Mutating a minibinder against Legionella bile acid beta-glucosidase

The starting design is a 63-residue minibinder that lays its second helix across a helical face of its target, bile acid beta-glucosidase from Legionella. Its first helix and the connecting loop add contacts at one end.

Target sequence: MQHELFEQQLASFNNLWNTAIVPFFEKFLASIAHFDPRRDTIMRGIERTWTNYVQLHVSLERNILLQFKNEKLTQTQVKFINGYLADMKKSLQQDQQILRQAINDRKHALNYPLPMPTLEEQIEAHQIFPDNPAYYKPSF

Starting design: MSEEEEEEGKALFERVMNGDGPLSPEEYLKVLKYRYKQRKKSFKRLIRALRNGENPDDLEDED

Predicted complex (target, then binder):
């Protein structure tokens, strides 16, 4: 009986993983490539989505492990549970760092738009007047 | 995920952890896919160990 509920939770997690979570992060990273960092709502949405993924993942794993909390566990099983929980925390922190670096790489790329020439380059190539407010426009 | 894809994702993960950037969005996706697969394997191994009550290192990887 306990194993039937456990198998149902595992199947649900695999389905979420394969049909929702992975494709969502594909779309998420693609949106970073076209993202304007001045639109904070999109950035907060990206960070909130990652936080929800981590919380869902942790919640599913902890809920499954709690089903064994009141079982008589061997020393070996207790050792593996404790090791897994420690490794999970470290692994999720590393994945969060990876996501933050991906966002930062895109922010730096967008803040330094290589195809937008400097004012001096614009003056040289296109004879831009000094009073032209292009110097203060966004880099697009 | 093929062995070639897994090795590429692992190599890109090591680059990120060593600060060897920047990576493209496609490369970051490969890193995250590698990391997701490793977590899936780790969770399945734990579950098999809890079912068997023994050492999970003796179990084969499936899926």
């Amino acid at each position: 009986m306990q194993h039937e509920l456990f198998e149902q939770q595992l199947a649900s997690f695999n389905n979420l993983w394969n049909t929702a979570i992975v494709p969502f992060f594909e779309k998420f990273l693609a949106s970073i490539a076209h993202f304007d960092p001045r639109r904070d709502t999109i950035m907060r949405g990206i960070e909130r989505t990652w936080t929800n993924y981590v919380q869902l993942h942790v919640s599913l794993e902890r809920n499954i492990l709690l089903q064994f909390k009141n079982e008589k566990l061997t020393q070996t099983q207790v050792k593996f549970i404790n090791g897994y929980l420690a490794d999970m925390k470290k692994s999720l922190q590393q994945d969060q760092q990876i996501l933050r670096q991906a966002i930062n790489d895109r922010k730096h790329a967008l803040n330094y738009p290589l195809p937008m020439p400097t004012l001096e380059e614009q003056i040289e190539a296109h004879q831009i007047f000094p009073d032209n407010p292009a110097y203060y426009k966004p880099s697009f | 995920m093929s062995e070639e894809e897994e090795e590429e994702g692992k190599a890109l993960f090591e680059r990120v952890m060593n600060g060897d950037g920047p990576l493209s969005p496609e490369e970051y996706l490969k890193v995250l896919k590698y990391r997701y697969k490793q977590r899936k394997k780790s969770f399945k191994r734990l579950i098999r160990a809890l079912r068997n009550g023994e050492n999970p290192d003796d179990l084969e990887d499936e899926d």

All structures here are computed, and every statement about binding rests on a predicted score for the interface, not on a measurement. Each design mutates the baseline, meaning the best binder so far, and is compared with it.

The first design carries Arg35→Met in the second helix. The arginine forms a salt bridge with target Asp95, hydrogen-bonds to Gln94 and the Ser91 backbone, and touches Ile98. Predicted binding is much weaker. The binder shifts, and the methionine lies against target Leu10, Phe13 and Asn14, probably because it cannot replace the polar links that anchor this position.

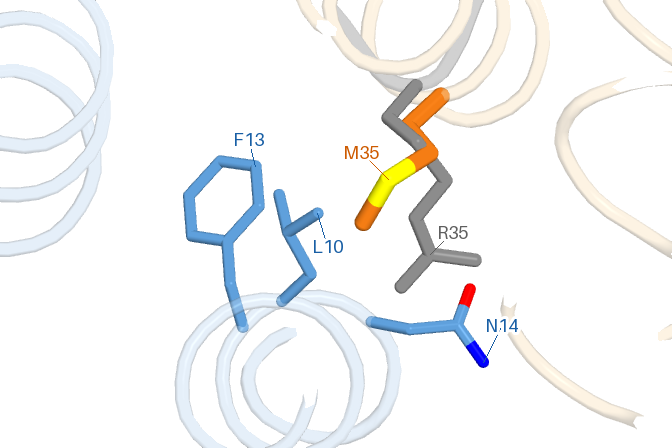
Arg35→Met near target Leu10, Phe13 and Asn14, with the old binder laid onto the new pose, the old side chain gray, the new one orange and target residues blue. The close-ups each come from a single predicted structure, whose polar contacts are dashed; a bond that most other predictions lack is treated as absent in the text.

Leu23→Glu changes a loop residue whose backbone hydrogen-bonds to target Asp105. The mutation is expected to hurt badly. The glutamate finds no steady partner, and binder Pro22 and Tyr28 stop packing against Asp105. Repulsion between the two acidic side chains is a likely cause.

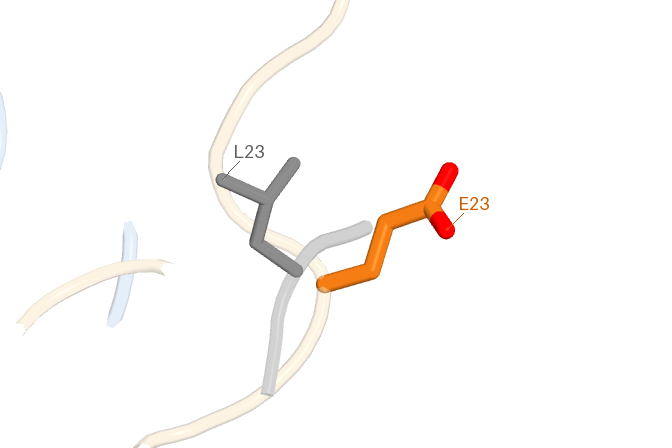
Leu23→Glu, with the old binder laid onto the new pose and no target residue near enough to draw.

Phe43→Lys replaces a ring in the second helix that rests on target Leu10 and Tyr84. It is predicted to be harmless, but is not kept. Lysine retains both contacts, reaches target Phe13 and hydrogen-bonds to Asn14, suggesting that its long carbon chain can stand in for the ring.

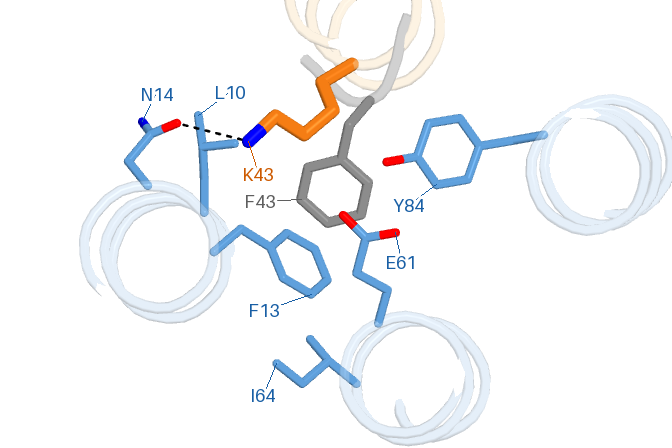
Phe43→Lys with target Leu10, Phe13, Asn14 and Tyr84.

The next design pairs Val31→Arg with Leu50→Phe, both in the second helix. The valine touches target Ile98, while the leucine meets Phe68 and Ile81 and bonds through its backbone to Gln77. The pair is far inferior by the score. The binder cannot be placed reliably, so no contacts explain the loss, and neither mutation can be singled out.

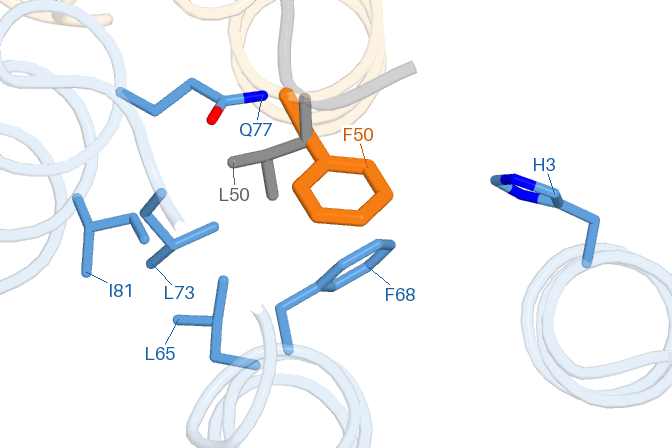
Leu50→Phe, with the variant laid onto the earlier pose, near target Phe68, Gln77 and Ile81.

Arg39→Leu alters a mid-helix residue that hydrogen-bonds to target His57. It is expected to reduce affinity. Leucine settles against target Phe13 and Met88, while binder Arg35 loses its hydrogen bonds to target Ser91 and Gln94. The new hydrophobic contact apparently does not repay the lost polar ones.

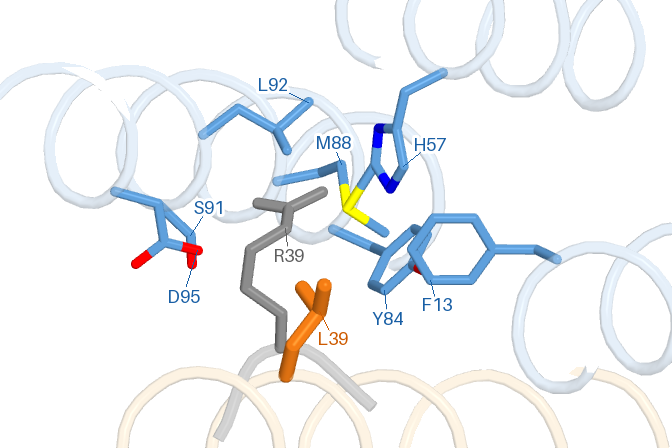
Arg39→Leu with target Phe13, His57 and Met88.

Arg39→Gln puts a neutral, polar side chain in place of the same partner of target His57. Predicted binding weakens. Glutamine keeps that hydrogen bond and touches target Trp17, though binder Arg35 loses its bond to target Gln94. Hydrogen bonding alone seems insufficient at position 39, where length or positive charge may matter.

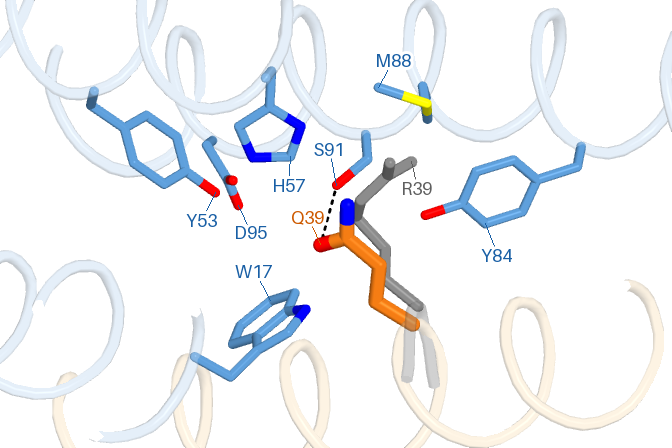
Arg39→Gln with target Trp17 and His57.

Arg35→Lys and Tyr36→Met come together, still on the starting design. The arginine engages target Ser91, Gln94, Asp95 and Ile98, and the tyrosine lies on Trp17, Val22 and Phe25. This design is superior by the score and becomes the baseline. Lysine preserves the Asp95 salt bridge and bonds to both the side chain and backbone of Ser91, while methionine touches Val22. Binder Val16 also gains contacts with target Gln97 and Gln101. Retained charge may explain why lysine fares better than methionine at position 35, but the gain belongs to the pair.

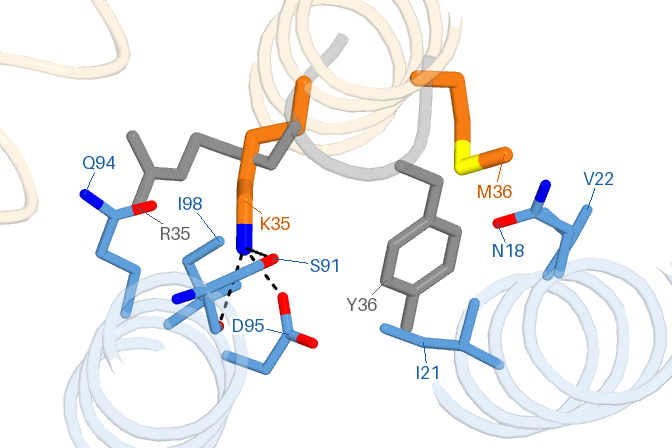
Arg35→Lys and Tyr36→Met with target Val22, Ser91 and Asp95.

Ser42→Arg lengthens a second-helix residue that hydrogen-bonds to target Asp87. The mutation is predicted to be harmful. Although arginine forms a salt bridge with Asp87, the binder moves and its Phe43 leaves target Ala11 and Asn14. The larger side chain may fit only by displacing its neighbors.

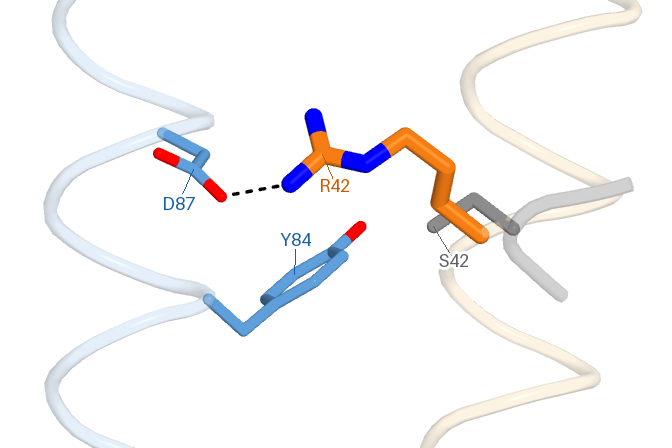
Ser42→Arg with target Tyr84 and Asp87.

In the first helix, Met17→Gln replaces a side chain lying along target Gln94 and Gln97. It is expected to hurt. Glutamine only grazes Gln94, the pose changes, and binder Val16 loses contacts with target Gln97, Ile98 and Gln101. Methionine's nonpolar surface probably helps seat this helix.

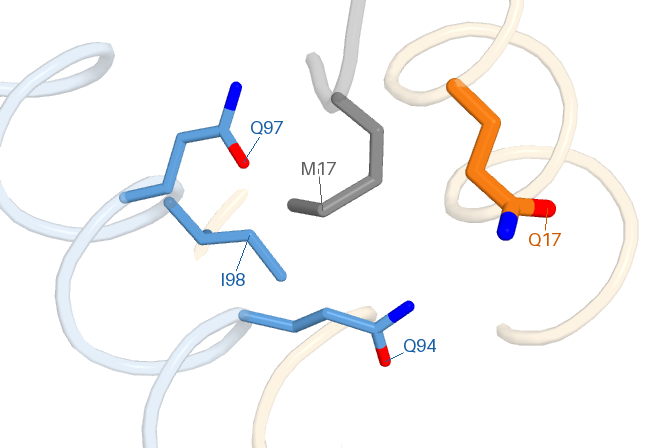
Met17→Gln with target Gln94, Gln97 and Ile98.

Tyr28→Arg falls early in the second helix. The tyrosine contacts target Leu29 and Ile98 and hydrogen-bonds to Asp105 and the backbones of Gln101 and Ala102. A large drop in affinity is predicted. Arginine makes a salt bridge with Asp105 but gives up Leu29 and the backbone bonds, and the binder shifts, loosening its Val16. Charge pairing seems a poor substitute for the ring and its hydroxyl.

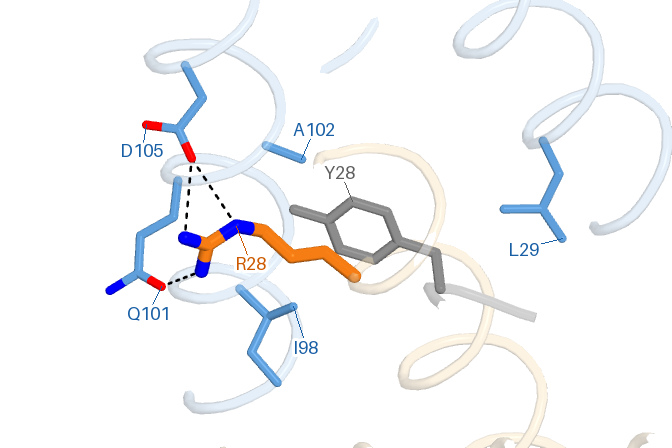
Tyr28→Arg with target Leu29, Ile98, Gln101, Ala102 and Asp105.

Val16→Ile and Met17→Asn change first-helix neighbors that together cover target Gln94, Gln97, Ile98 and Gln101. The design is inferior by the score. In a shifted pose, isoleucine holds only Ile98, asparagine has no stable contact, and binder Leu23 loses its bond to target Asp105. This fits a preference for nonpolar packing at position 17, though either mutation could be responsible.

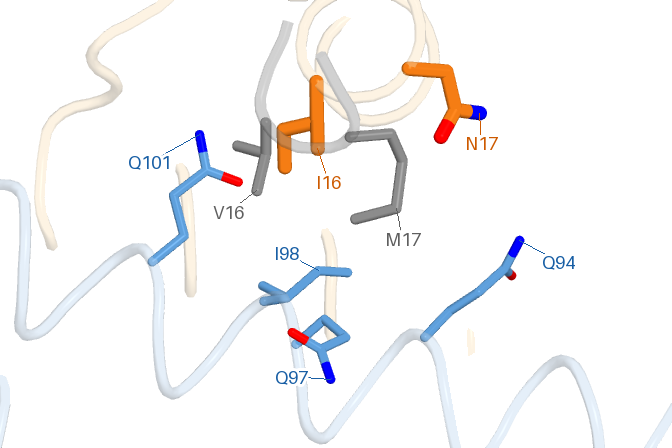
Val16→Ile and Met17→Asn with target Gln94, Gln97, Ile98 and Gln101.

Leu46→Arg replaces a second-helix residue nestled against target Leu10, Phe80, Ile81 and Tyr84. It is expected to enhance affinity and joins Lys35 and Met36 in the baseline. Arginine stays on Phe80, hydrogen-bonds to the backbone of target Gly83 and forms a salt bridge with Asp87. From here, unlike from position 42, it reaches that aspartate without moving the binder, which may explain the difference.

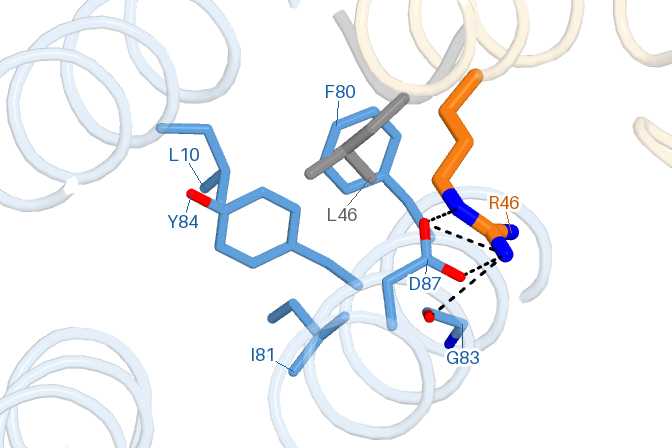
Leu46→Arg with target Phe80, Gly83 and Asp87.

Another design combines Phe43→Tyr and Leu50→Val. The phenylalanine now touches target Ala11, Asn14, Phe80 and Tyr84, and the leucine touches Phe6, Glu7, Thr76, Gln77 and Phe80. Predicted binding is about the same, so the baseline stays. Tyrosine adds a hydrogen bond to the Ala11 backbone, and valine meets target His3, Phe6 and Phe80. Both may be tolerated, or their effects may cancel.

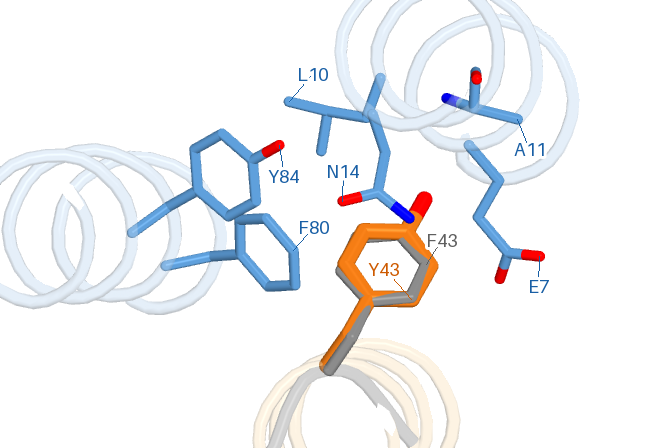
Phe43→Tyr with target Ala11, Asn14, Phe80 and Tyr84.

Phe43→Tyr, from the same surroundings, is then paired with Ile47→Leu, where isoleucine contacts target Glu7 and Phe80. The pair is expected neither to help nor to hurt and is not adopted. Leucine keeps both partners and tyrosine stays on target Asn14, Phe80 and Tyr84, so the packing appears largely preserved.

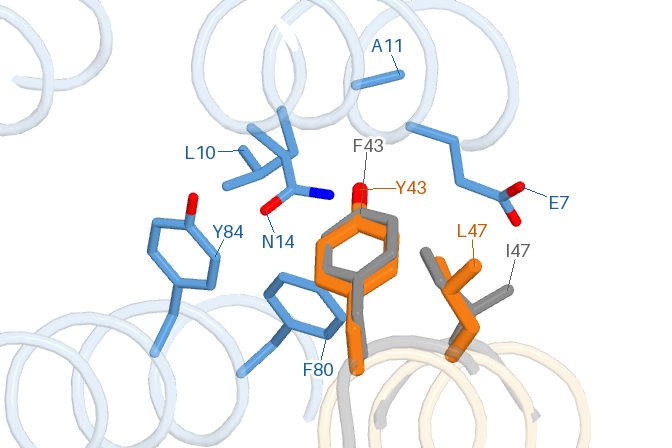
Phe43→Tyr and Ile47→Leu with target Glu7, Asn14, Phe80 and Tyr84.

Asn55→Asp lies in the loop after the second helix, where asparagine just brushes target Lys79. The design is level by the score, and the baseline stands. Aspartate forms a salt bridge with Lys79, but such a pair at the rim may add little because water competes for both charges.

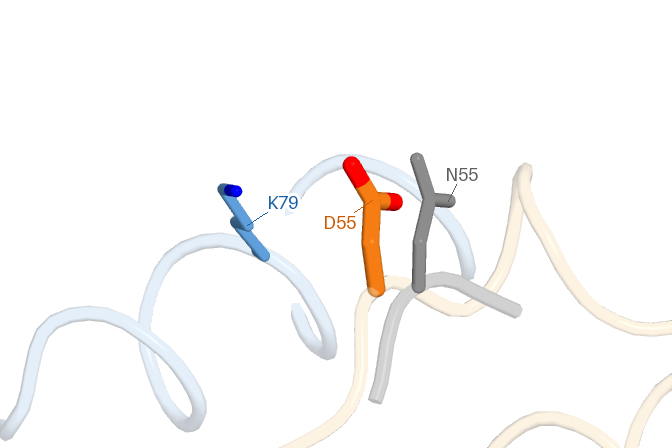
Asn55→Asp with target Lys79.

Asp20→Ala and Arg39→Lys change a loop residue that skims target Gln101 and a helix residue that now rests on target Trp17 and hydrogen-bonds to Asn18. They are predicted to be harmless but are not carried forward. Alanine remains peripheral and lysine keeps both of arginine's contacts, consistent with a preference for a long, positive side chain there.

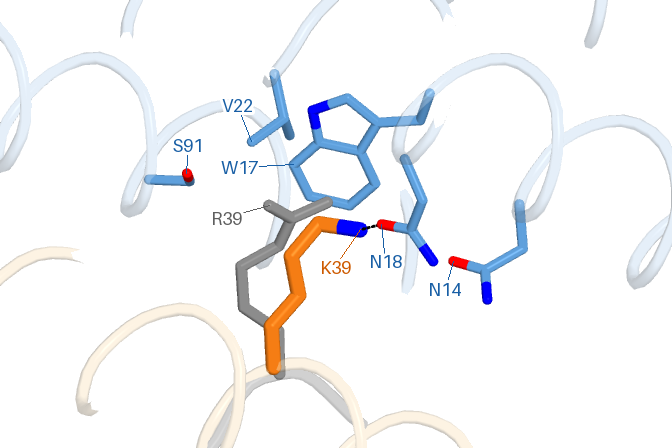
Arg39→Lys with target Trp17 and Asn18.

Phe43→Tyr alone modifies the ring that sits on target Ala11, Asn14, Phe80 and Tyr84. Expected affinity is essentially unchanged, as is the baseline. Tyrosine keeps all but Ala11 and makes no hydrogen bond to the target, so its hydroxyl seems to offer little.

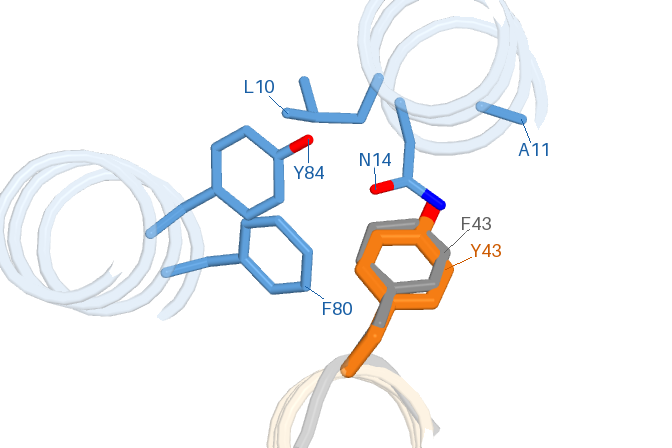
Phe43→Tyr beside target Ala11, Asn14, Phe80 and Tyr84.

Asp20→Glu comes with Leu50→Val. The aspartate hardly reaches target Gln101, while the leucine spans Phe6, Glu7, Thr76, Gln77 and Phe80. Predicted binding holds steady, and neither mutation is kept. Glutamate is just as marginal, and valine retains Phe6, Thr76 and Phe80, suggesting that a smaller aliphatic residue suffices.

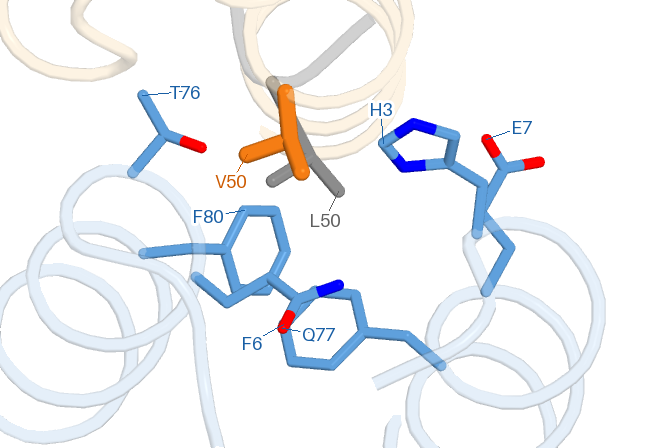
Leu50→Val with target Phe6, Thr76 and Phe80.

The best design overall carries Arg35→Lys, Tyr36→Met and Leu46→Arg. Its interface is modelled with confidence, and its predicted binding is much stronger than that of the starting design.

Final design: MSEEEEEEGKALFERVMNGDGPLSPEEYLKVLKYKMKQRKKSFKRRIRALRNGENPDDLEDED

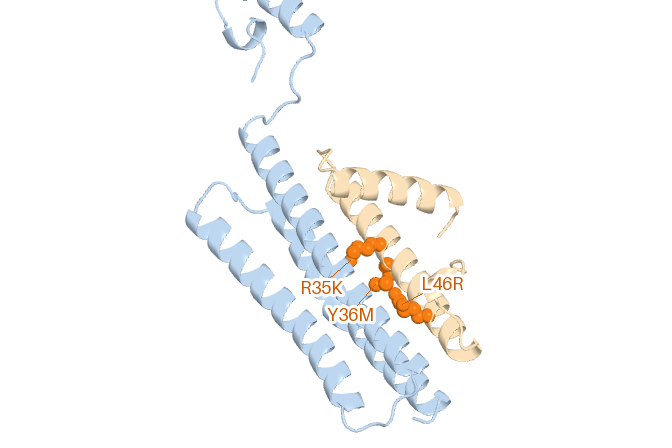
The final complex, with the target pale blue, the binder pale orange and the side chains that differ from the start as orange spheres.

The predictions favor a binder with positive side chains at 35, facing target Asp95, and at 46, facing target Asp87, along with arginine or lysine at 39. At one end they favor tyrosine at 28 and nonpolar residues such as Val16 and Met17, gathered around target Ile98. At the other, binder position 43 accepts phenylalanine, tyrosine or, in the starting design, lysine, while aliphatic residues suit 47 and 50 near target Phe80. Methionine at 36 is supported only together with Lys35.

The predictions disfavor neutral replacements at binder positions 35 and 39, an acid at 23, amides at 17, arginine at 28 or 42, and the combination of Arg31 with Phe50. On this target, a new salt bridge appears worthwhile only where it lies within the interface and leaves the binder seated.